Designing a nanobody against Thorsellia SdhE

The target is the FAD assembly factor SdhE from Thorsellia: MTTHTNDNPLTPDQRARVKWACRRGMKELDLALMPFFDYEYDDLSYDEQVDFIRLLEHPDPDLFNWLMNKGLPQDEALQATIELIQNKNKQRGAVPYA

The starting nanobody, numbered sequentially along its chain, is: EVQLLESGGGLVQPGGSLRLSCAASGRNASKYAIGWFRQAPGKGREFVATINYDGSSTYYGDSVKGRFTISRDNSKNTAYLQMNSLRAEDTAVYYCAADVVGIGLSGNPEDYDYWGQGTQVTVSS

Modelled complex:
Amino acid sequence: MTTHTNDNPLTPDQRARVKWACRRGMKELDLALMPFFDYEYDDLSYDEQVDFIRLLEHPDPDLFNWLMNKGLPQDEALQATIELIQNKNKQRGAVPYA
Amino acid sequence: EVQLLESGGGLVQPGGSLRLSCAASGRNASKYAIGWFRQAPGKGREFVATINYDGSSTYYGDSVKGRFTISRDNSKNTAYLQMNSLRAEDTAVYYCAADVVGIGLSGNPEDYDYWGQGTQVTVSS
Repeated sequence: MTTHTNDNPLTPDQRARVKWACRRGMKELDLALMPFFDYEYDDLSYDEQVDFIRLLEHPDPDLFNWLMNKGLPQDEALQATIELIQNKNKQRGAVPYA
Repeated sequence: EVQLLESGGGLVQPGGSLRLSCAASGRNASKYAIGWFRQAPGKGREFVATINYDGSSTYYGDSVKGRFTISRDNSKNTAYLQMNSLRAEDTAVYYCAADVVGIGLSGNPEDYDYWGQGTQVTVSS
């Protein structure tokens, strides 16, 4: 398995960079993003994983507003990613996160 | 798979300008950070500039800050490097590269997953 094909999983270092970016230091965001990463991220399609990474680039106020249904990102892929996070978090319920 | 193709290199006089293009194609090509690196003969690869996927953030190497501008047009899947006030020490092969993760814009070539084949820029001394 090589690290340079579109369908290869992220390397452990790349995955760790994504995991680190999930920790925002704001309780509401940490509760939404960190369990989603721990329980759901590895089972996402590659395209869904890429879209999640792009979502994490946005500032905390944007993420908070979108995840709390106080607006939508203009990008349709980011809208779908917000809905995916919300749906998975609702289905899973409250869990401990690392 | 993402494919990157640089163009726009050439011969230019000191003080002149060039604009390089990096045409990206393939799955998710518009969703990655694009960086420019350069390599002069006998030297290692030097970071030049990087831009995140939607163009909202940029980061420049110290040797080019204030002279070079990175931009992108996602309707064309193309990133650009506008190089002004060129100097002899800017002579190099310029490579564009894509970073799948892209968070926190990196100047480290080891963080870039896809690379173009390079375009030569020569500034006459």

Every structure and outcome here comes from computational prediction, with nothing measured in an experiment.

Would the D99E/I103F variant bind the target less well than the starting design? Yes, it is predicted to bind less well. In the binder's CDR3, Glu99 keeps the salt bridge that Asp99 makes with target Arg17. Binder Ile103 rests against the target's hydrophobic Ala21, Ile53 and Leu56, and the larger Phe also reaches Val18 and Glu57. Nearby, binder Val101 picks up target Leu10, and its backbone hydrogen bond moves from target Arg54 to Arg17. The extra bulk may displace the loop, though either replacement could be responsible.

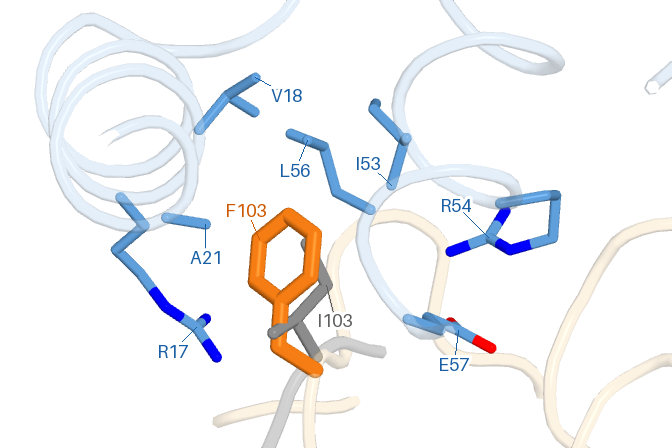
I103F is shown with the old side chain in gray, the new one in orange, and target residues including Ala21, Ile53 and Leu56 in blue. Only one of the repeated predictions is pictured each time, with dashes for its possible hydrogen bonds; a bond that most other predictions lack is treated as absent in the text.

Is R27W/D111N predicted to improve on the current lead, which is still the starting design? No, it is a large step backward. Binder Arg27 in CDR1 forms salt bridges with target Asp7 and Asp47, while binder Asp111 in CDR3 pairs with target Arg17. Both replacements remove a charge, and the variant cannot be placed reliably on the target. Lost charge pairing is a plausible cause.

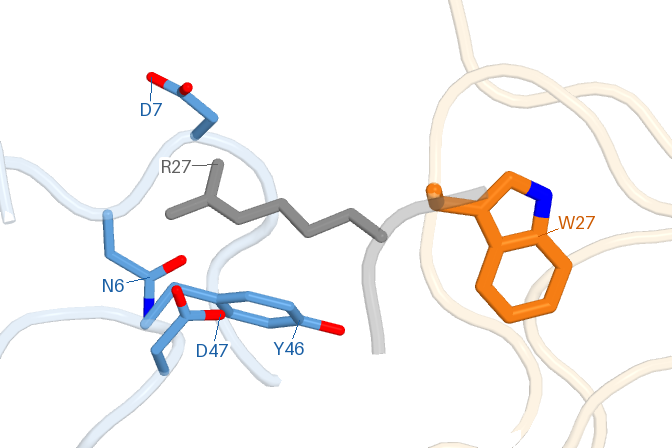
R27W is shown with target Asp7, Tyr46 and Asp47.

After N28R/Y114L, does predicted binding go down? Yes, it goes down. Binder Asn28 in CDR1 hydrogen bonds to target Asp47, whereas Arg forms a salt bridge there and also lies against target Tyr46. Binder position 114 in CDR3 makes no consistent contact as Tyr or Leu. The new salt bridge looks attractive, so the contacts do not explain the decline.

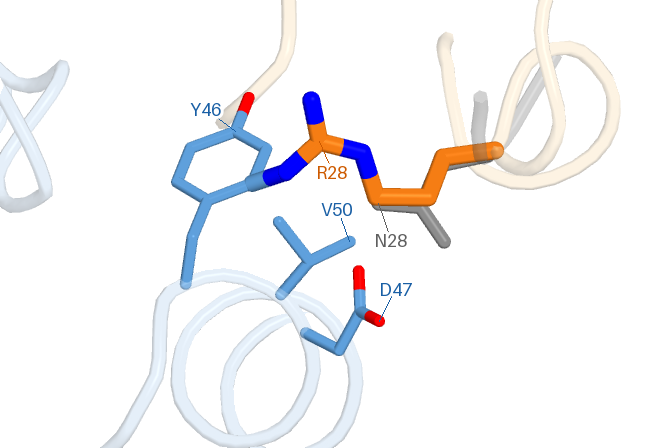
N28R is shown with target Tyr46, Asp47 and Val50.

Would N28Y/G102R bind less well than the current lead? Yes, far less well in the prediction, which finds no dependable binding arrangement. In the lead, binder Asn28 hydrogen bonds to target Asp47, and Gly102 in CDR3 just grazes target Arg17, Arg54 and Glu57. A long positive side chain in place of Gly could crowd the loop and repel those arginines, although the bulky Tyr may also contribute.

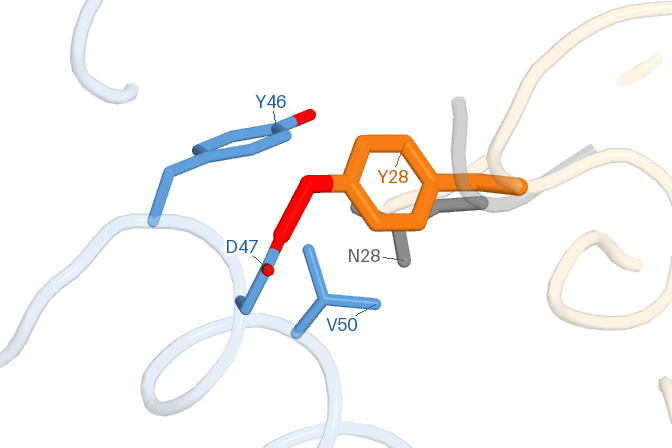
N28Y is shown beside target Tyr46, Asp47 and Val50.

Is Y32F/N52L expected to be an improvement? No, it is roughly equal, and the lead stays. In the binder's CDR1, Phe32 loses the hydrogen bond from Tyr32 to target Tyr46 but keeps its ring against Val50. In CDR2, Leu52 leans on target Glu57, which Asn52 only brushes, and binder Ile103 now reaches Glu57 too. These changes may cancel, or each may matter little.

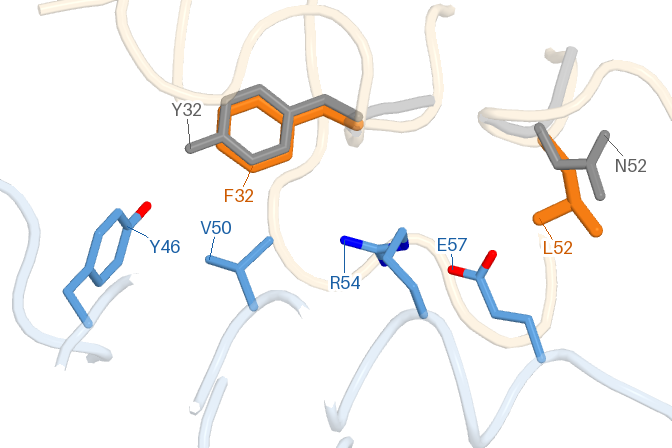
Y32F/N52L is shown with target Tyr46, Val50, Arg54 and Glu57.

Following D113N/Y114D, does modelled binding fall? No, it stays level, and neither replacement is kept. Binder Asn113 in CDR3 hydrogen bonds to target Gln14 just as Asp113 does, suggesting that this contact needs no charge. Binder position 114 still has no stable partner. Elsewhere, binder Ile103 gains contact with target Glu57, while binder Tyr32 loses its packing against target Val50.

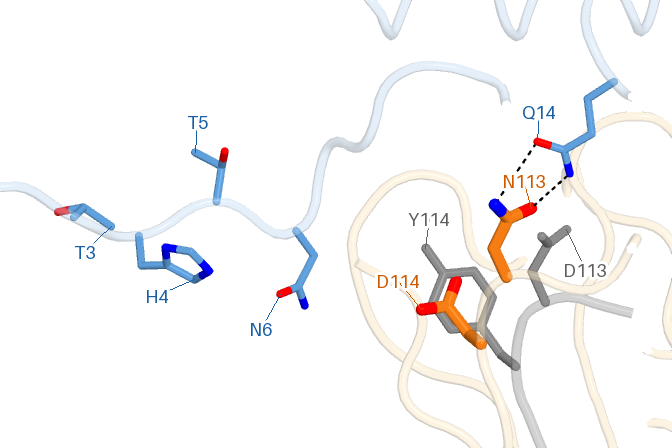
D113N/Y114D is shown with target Thr3, His4, Thr5, Asn6 and Gln14.

Would Y32F/G107S bind less well than the current lead? No, it is predicted to bind better, and it becomes the new lead. Binder Phe32 again gives up the hydrogen bond to target Tyr46 and stays against Val50. Position 107 in CDR3 has no lasting target contact as Gly or Ser. Ser might restrict the loop's flexibility, but it is never tried alone, and the contacts leave the gain unexplained.

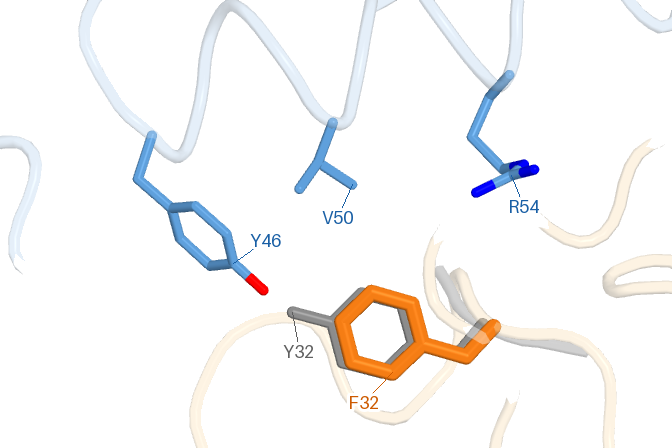
Y32F is shown with target Tyr46, Val50 and Arg54.

Is D99R/L105P predicted to improve on this new lead? Yes, it is a large improvement, and both replacements are carried forward. Binder Asp99 loses its salt bridge with target Arg17, and Arg99 finds no regular partner. Position 105 in CDR3 has none as Leu or Pro. Backbone hydrogen bonds linking binder Lys31, Val100 and Val101 to target Arg54 disappear, and Lys31 comes close to that arginine's like charge. Meanwhile, binder Val101 gains packing against target Ile53.

Much of this looks unfavorable, so the contacts alone hardly account for the result. Proline restricts the backbone, and the pair may reshape CDR3 to seat its hydrophobic residues better, but neither replacement can be credited separately.

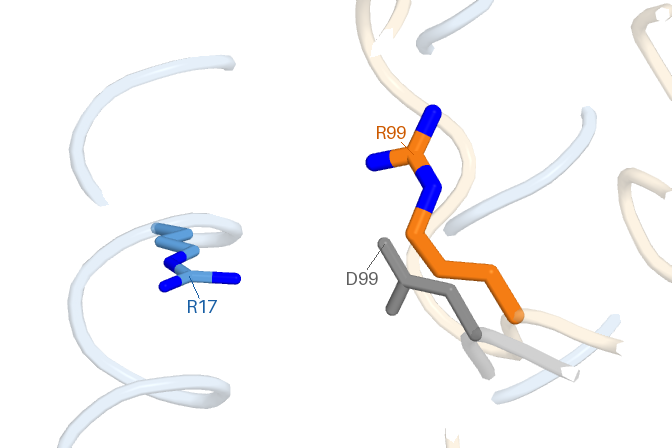
D99R is shown with target Arg17.

After K31E/V100I, does predicted binding drop? Yes, it drops sharply, and no reliable complex emerges. In the lead, Lys31 in CDR1 lies against target Val50 and Arg54 and forms a salt bridge with Asp51. Glu might suit Arg54, but it would face a like charge in Asp51. Binder Val100 in CDR3 only skims target Leu10, Tyr46, Val50 and Ile53, and the larger Ile may also fit poorly.

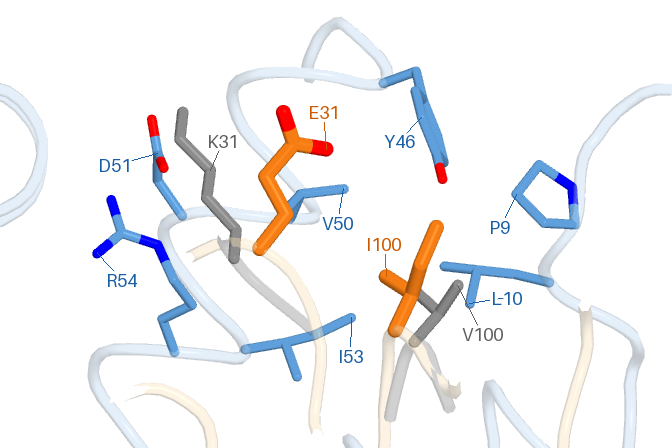
K31E/V100I is laid onto the earlier design's pose, with target residues including Val50, Asp51 and Arg54.

Would R27M/I103L bind less well than the current lead? Yes, it is expected to bind far less well, and its position on the target is uncertain. Met cannot reproduce the salt bridge between binder Arg27 and target Asp47. Leu is hydrophobic like binder Ile103 but branches differently, which could spoil the fit against target Ala21, Ile53 and Leu56.

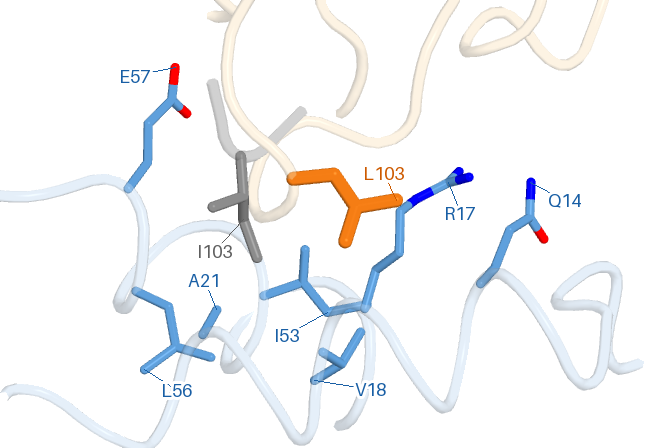
I103L is shown with target residues including Ala21, Ile53 and Leu56.

Is R27I/Y53V computed to be an improvement? No, it is a major setback, with no convincing placement on the target. Binder position 27 again loses the charge that pairs with target Asp47. In CDR2, Tyr53 lies against target Arg54, Glu57 and His58 and hydrogen bonds to the histidine. Val has no hydroxyl and is probably too short to cover that surface.

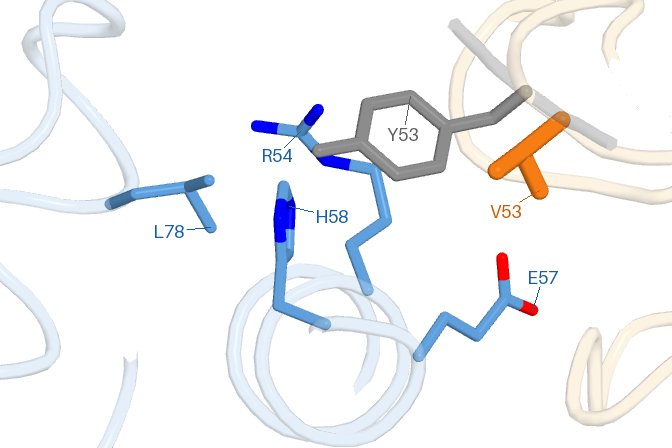
Y53V is shown with target Arg54, Glu57, His58 and Leu78.

With N52D/Y53R, does modelled binding go down? Yes, it goes far down, and the bound arrangement is unresolved. Binder Asn52 sits at the edge of target Glu57, so Asp could introduce repulsion. Arg at binder position 53 could in principle pair with that glutamate, but it removes the aromatic ring and brings positive charge toward target Arg54.

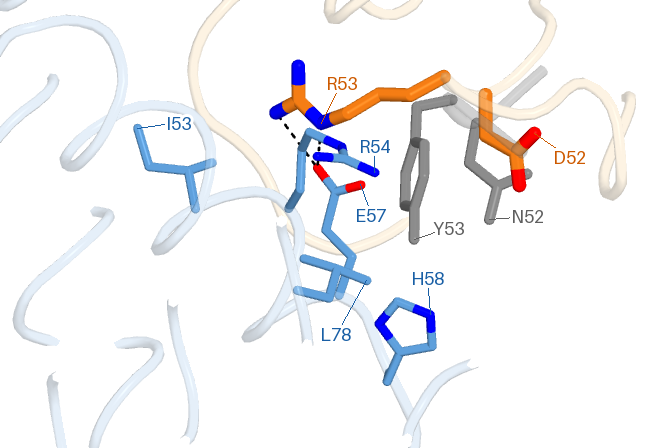
N52D/Y53R is shown with target residues including Arg54, Glu57 and His58.

Would F32W/Y53T bind less well than the current lead? Yes, far less well according to the prediction, which yields no trustworthy complex. Trp may be too large where binder Phe32 meets target Val50. Thr retains a hydroxyl at binder position 53, but probably cannot reach target His58 or cover Arg54 and Glu57 as Tyr does.

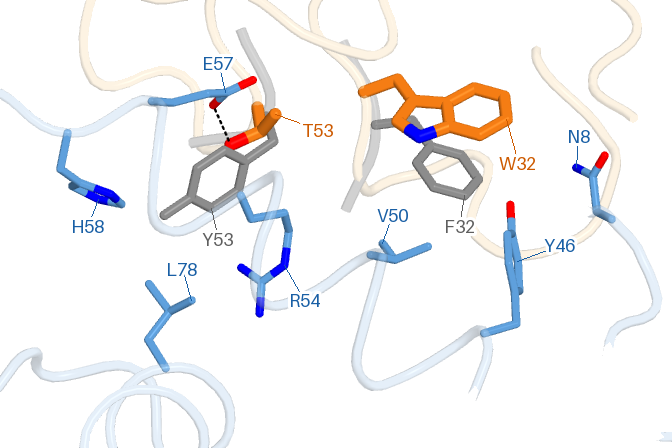
F32W/Y53T is shown with target residues including Val50, Arg54 and His58.

Is K31H/I103V predicted to be an improvement? No, it is a long step backward. Binder His31 stays against target Val50 and Arg54 and hydrogen bonds to the latter, but lacks the lysine's salt bridge with Asp51. The shorter binder Val103 keeps target Ala21 while losing Ile53 and Leu56. Binder Val101 and Asp111 gain backbone hydrogen bonds with target Arg17, and packing on target Gln14 passes from binder Val101 to Asp113. These adjustments apparently cannot offset the losses.

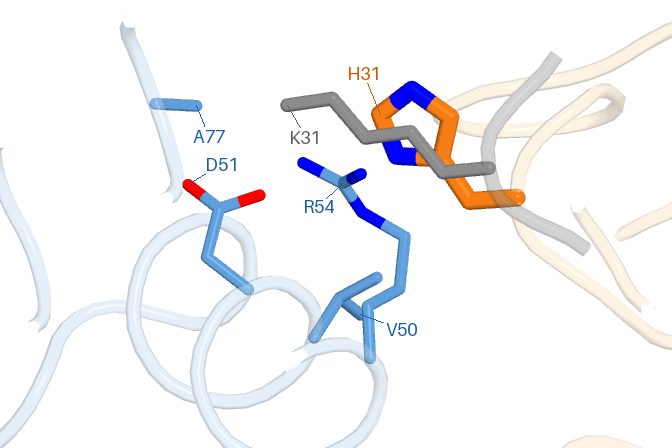
K31H is shown with target Val50, Asp51, Arg54 and Ala77.

After K31R/V100I, does computed binding decline? Yes, it declines steeply. Binder Arg31 keeps the salt bridge with target Asp51 and adds one with Asp75, but no longer rests on Val50. Binder Ile100 presses against target Leu10, both replaced positions gain backbone hydrogen bonds with target Arg54, and binder Arg27 meets target Tyr46. However, binder Ile103 loses target Ile53. The lost hydrophobic packing may outweigh everything gained, though the contacts do not settle this.

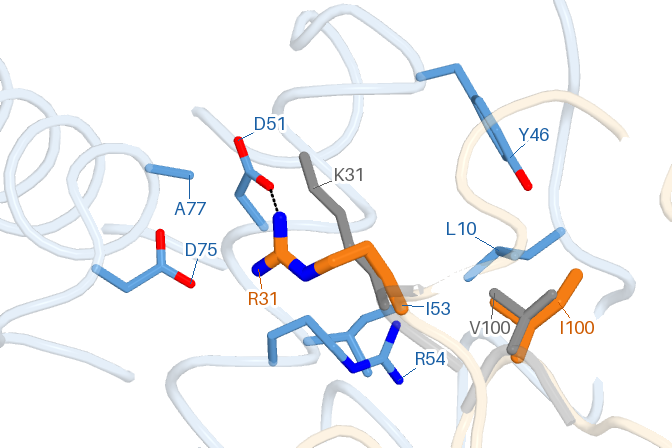
K31R/V100I is shown with target residues including Leu10, Asp51, Arg54 and Asp75.

Would F32H/Y114F bind less well than the current lead? No, it is predicted to bind about as well, so the lead is unchanged. Binder His32 lies against target Val50 as Phe does, suggesting that a modest ring is enough. Binder Tyr114 has only glancing contact with target Tyr46, and Phe loses it at no evident cost.

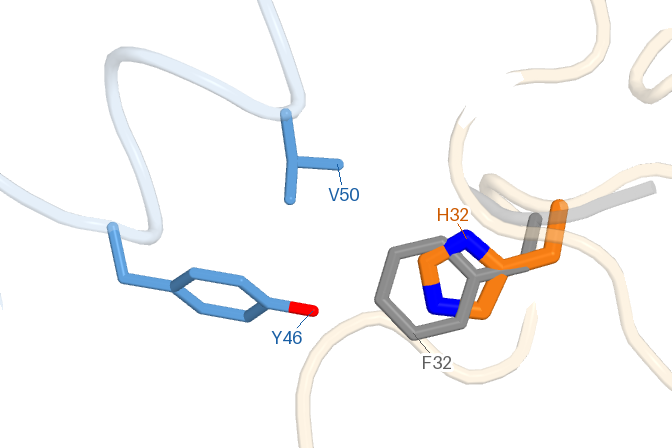
F32H is shown with target Tyr46 and Val50.

Is Y53F/V101I expected to improve on the current lead? No, it is far worse, and the binder cannot be positioned with confidence. Phe keeps the ring of binder Tyr53 but lacks the hydroxyl for hydrogen bonding to target His58. Ile adds bulk where binder Val101 fits among target Gln14, Val18 and Ile53. Either small change could disturb a close fit.

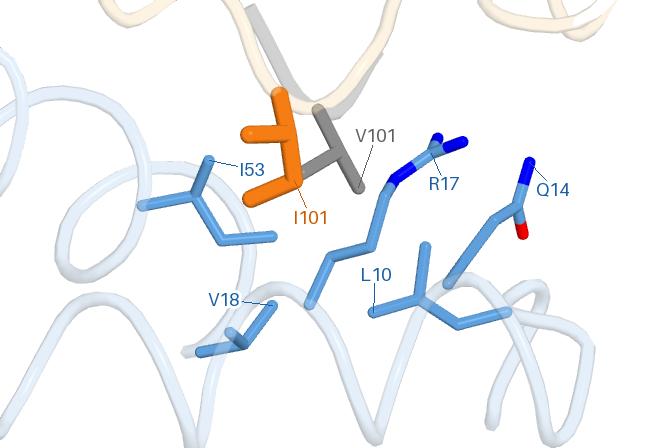
V101I is shown with target residues including Gln14, Val18 and Ile53.

Following R27A/D111A, does predicted binding go down? Yes, by a wide margin. Binder Ala27 loses the salt bridge with target Asp47 and has no consistent contact left. Binder Ala111 only grazes target Arg17, with which Asp111 forms a salt bridge. Binder Ile103 also slips away from target Ile53, suggesting that these charge pairs may help seat the hydrophobic center.

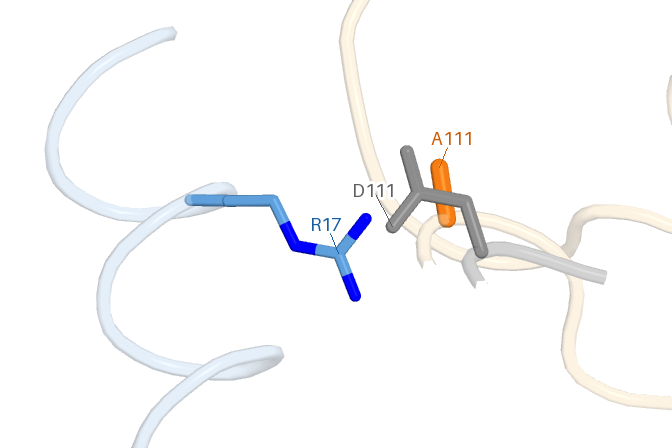
D111A is shown with target Arg17.

The best design overall carries Y32F/D99R/L105P/G107S and is predicted to bind far better than the start, with a confidently modelled interface. Its sequence is: EVQLLESGGGLVQPGGSLRLSCAASGRNASKFAIGWFRQAPGKGREFVATINYDGSSTYYGDSVKGRFTISRDNSKNTAYLQMNSLRAEDTAVYYCAARVVGIGPSSNPEDYDYWGQGTQVTVSS

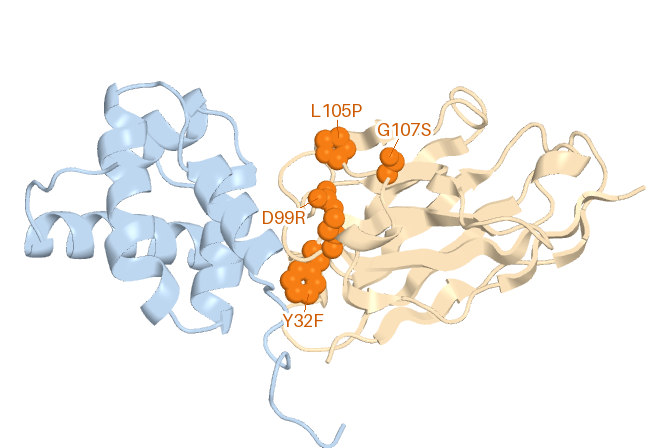
The final complex is shown with the target in pale blue, the binder in pale orange, and side chains that differ from the start as orange spheres.

What, then, does this target want from a binder? The predictions favor closely fitted hydrophobic side chains in CDR3 against its helices: binder Val101 on target Gln14, Val18 and Ile53, and binder Ile103 on target Ala21, Ile53 and Leu56. Around them they favor complementary charges, with binder Arg27, Lys31 and Asp111 facing target Asp47, Asp51 and Arg17, respectively. They also favor a small polar Asn at binder position 28 beside target Asp47, and Tyr at 53, whose ring and hydroxyl suit target Arg54, Glu57 and His58.

Binder Arg99, Pro105 and Ser107 belong to the favored design without steady target contacts, perhaps because they shape the loop. There is more freedom at binder position 32, where Tyr, Phe and His all appear workable, at 113, where Asp or Asn can hydrogen bond to target Gln14, and probably at 114.

Because the replacements come in pairs, each preference remains an inference. Taken together, the predictions argue against removing the charges at binder positions 27, 31 and 111, replacing Tyr53, enlarging Asn28, or changing the size or branching of residues 100 to 103, even when the replacement looks conservative.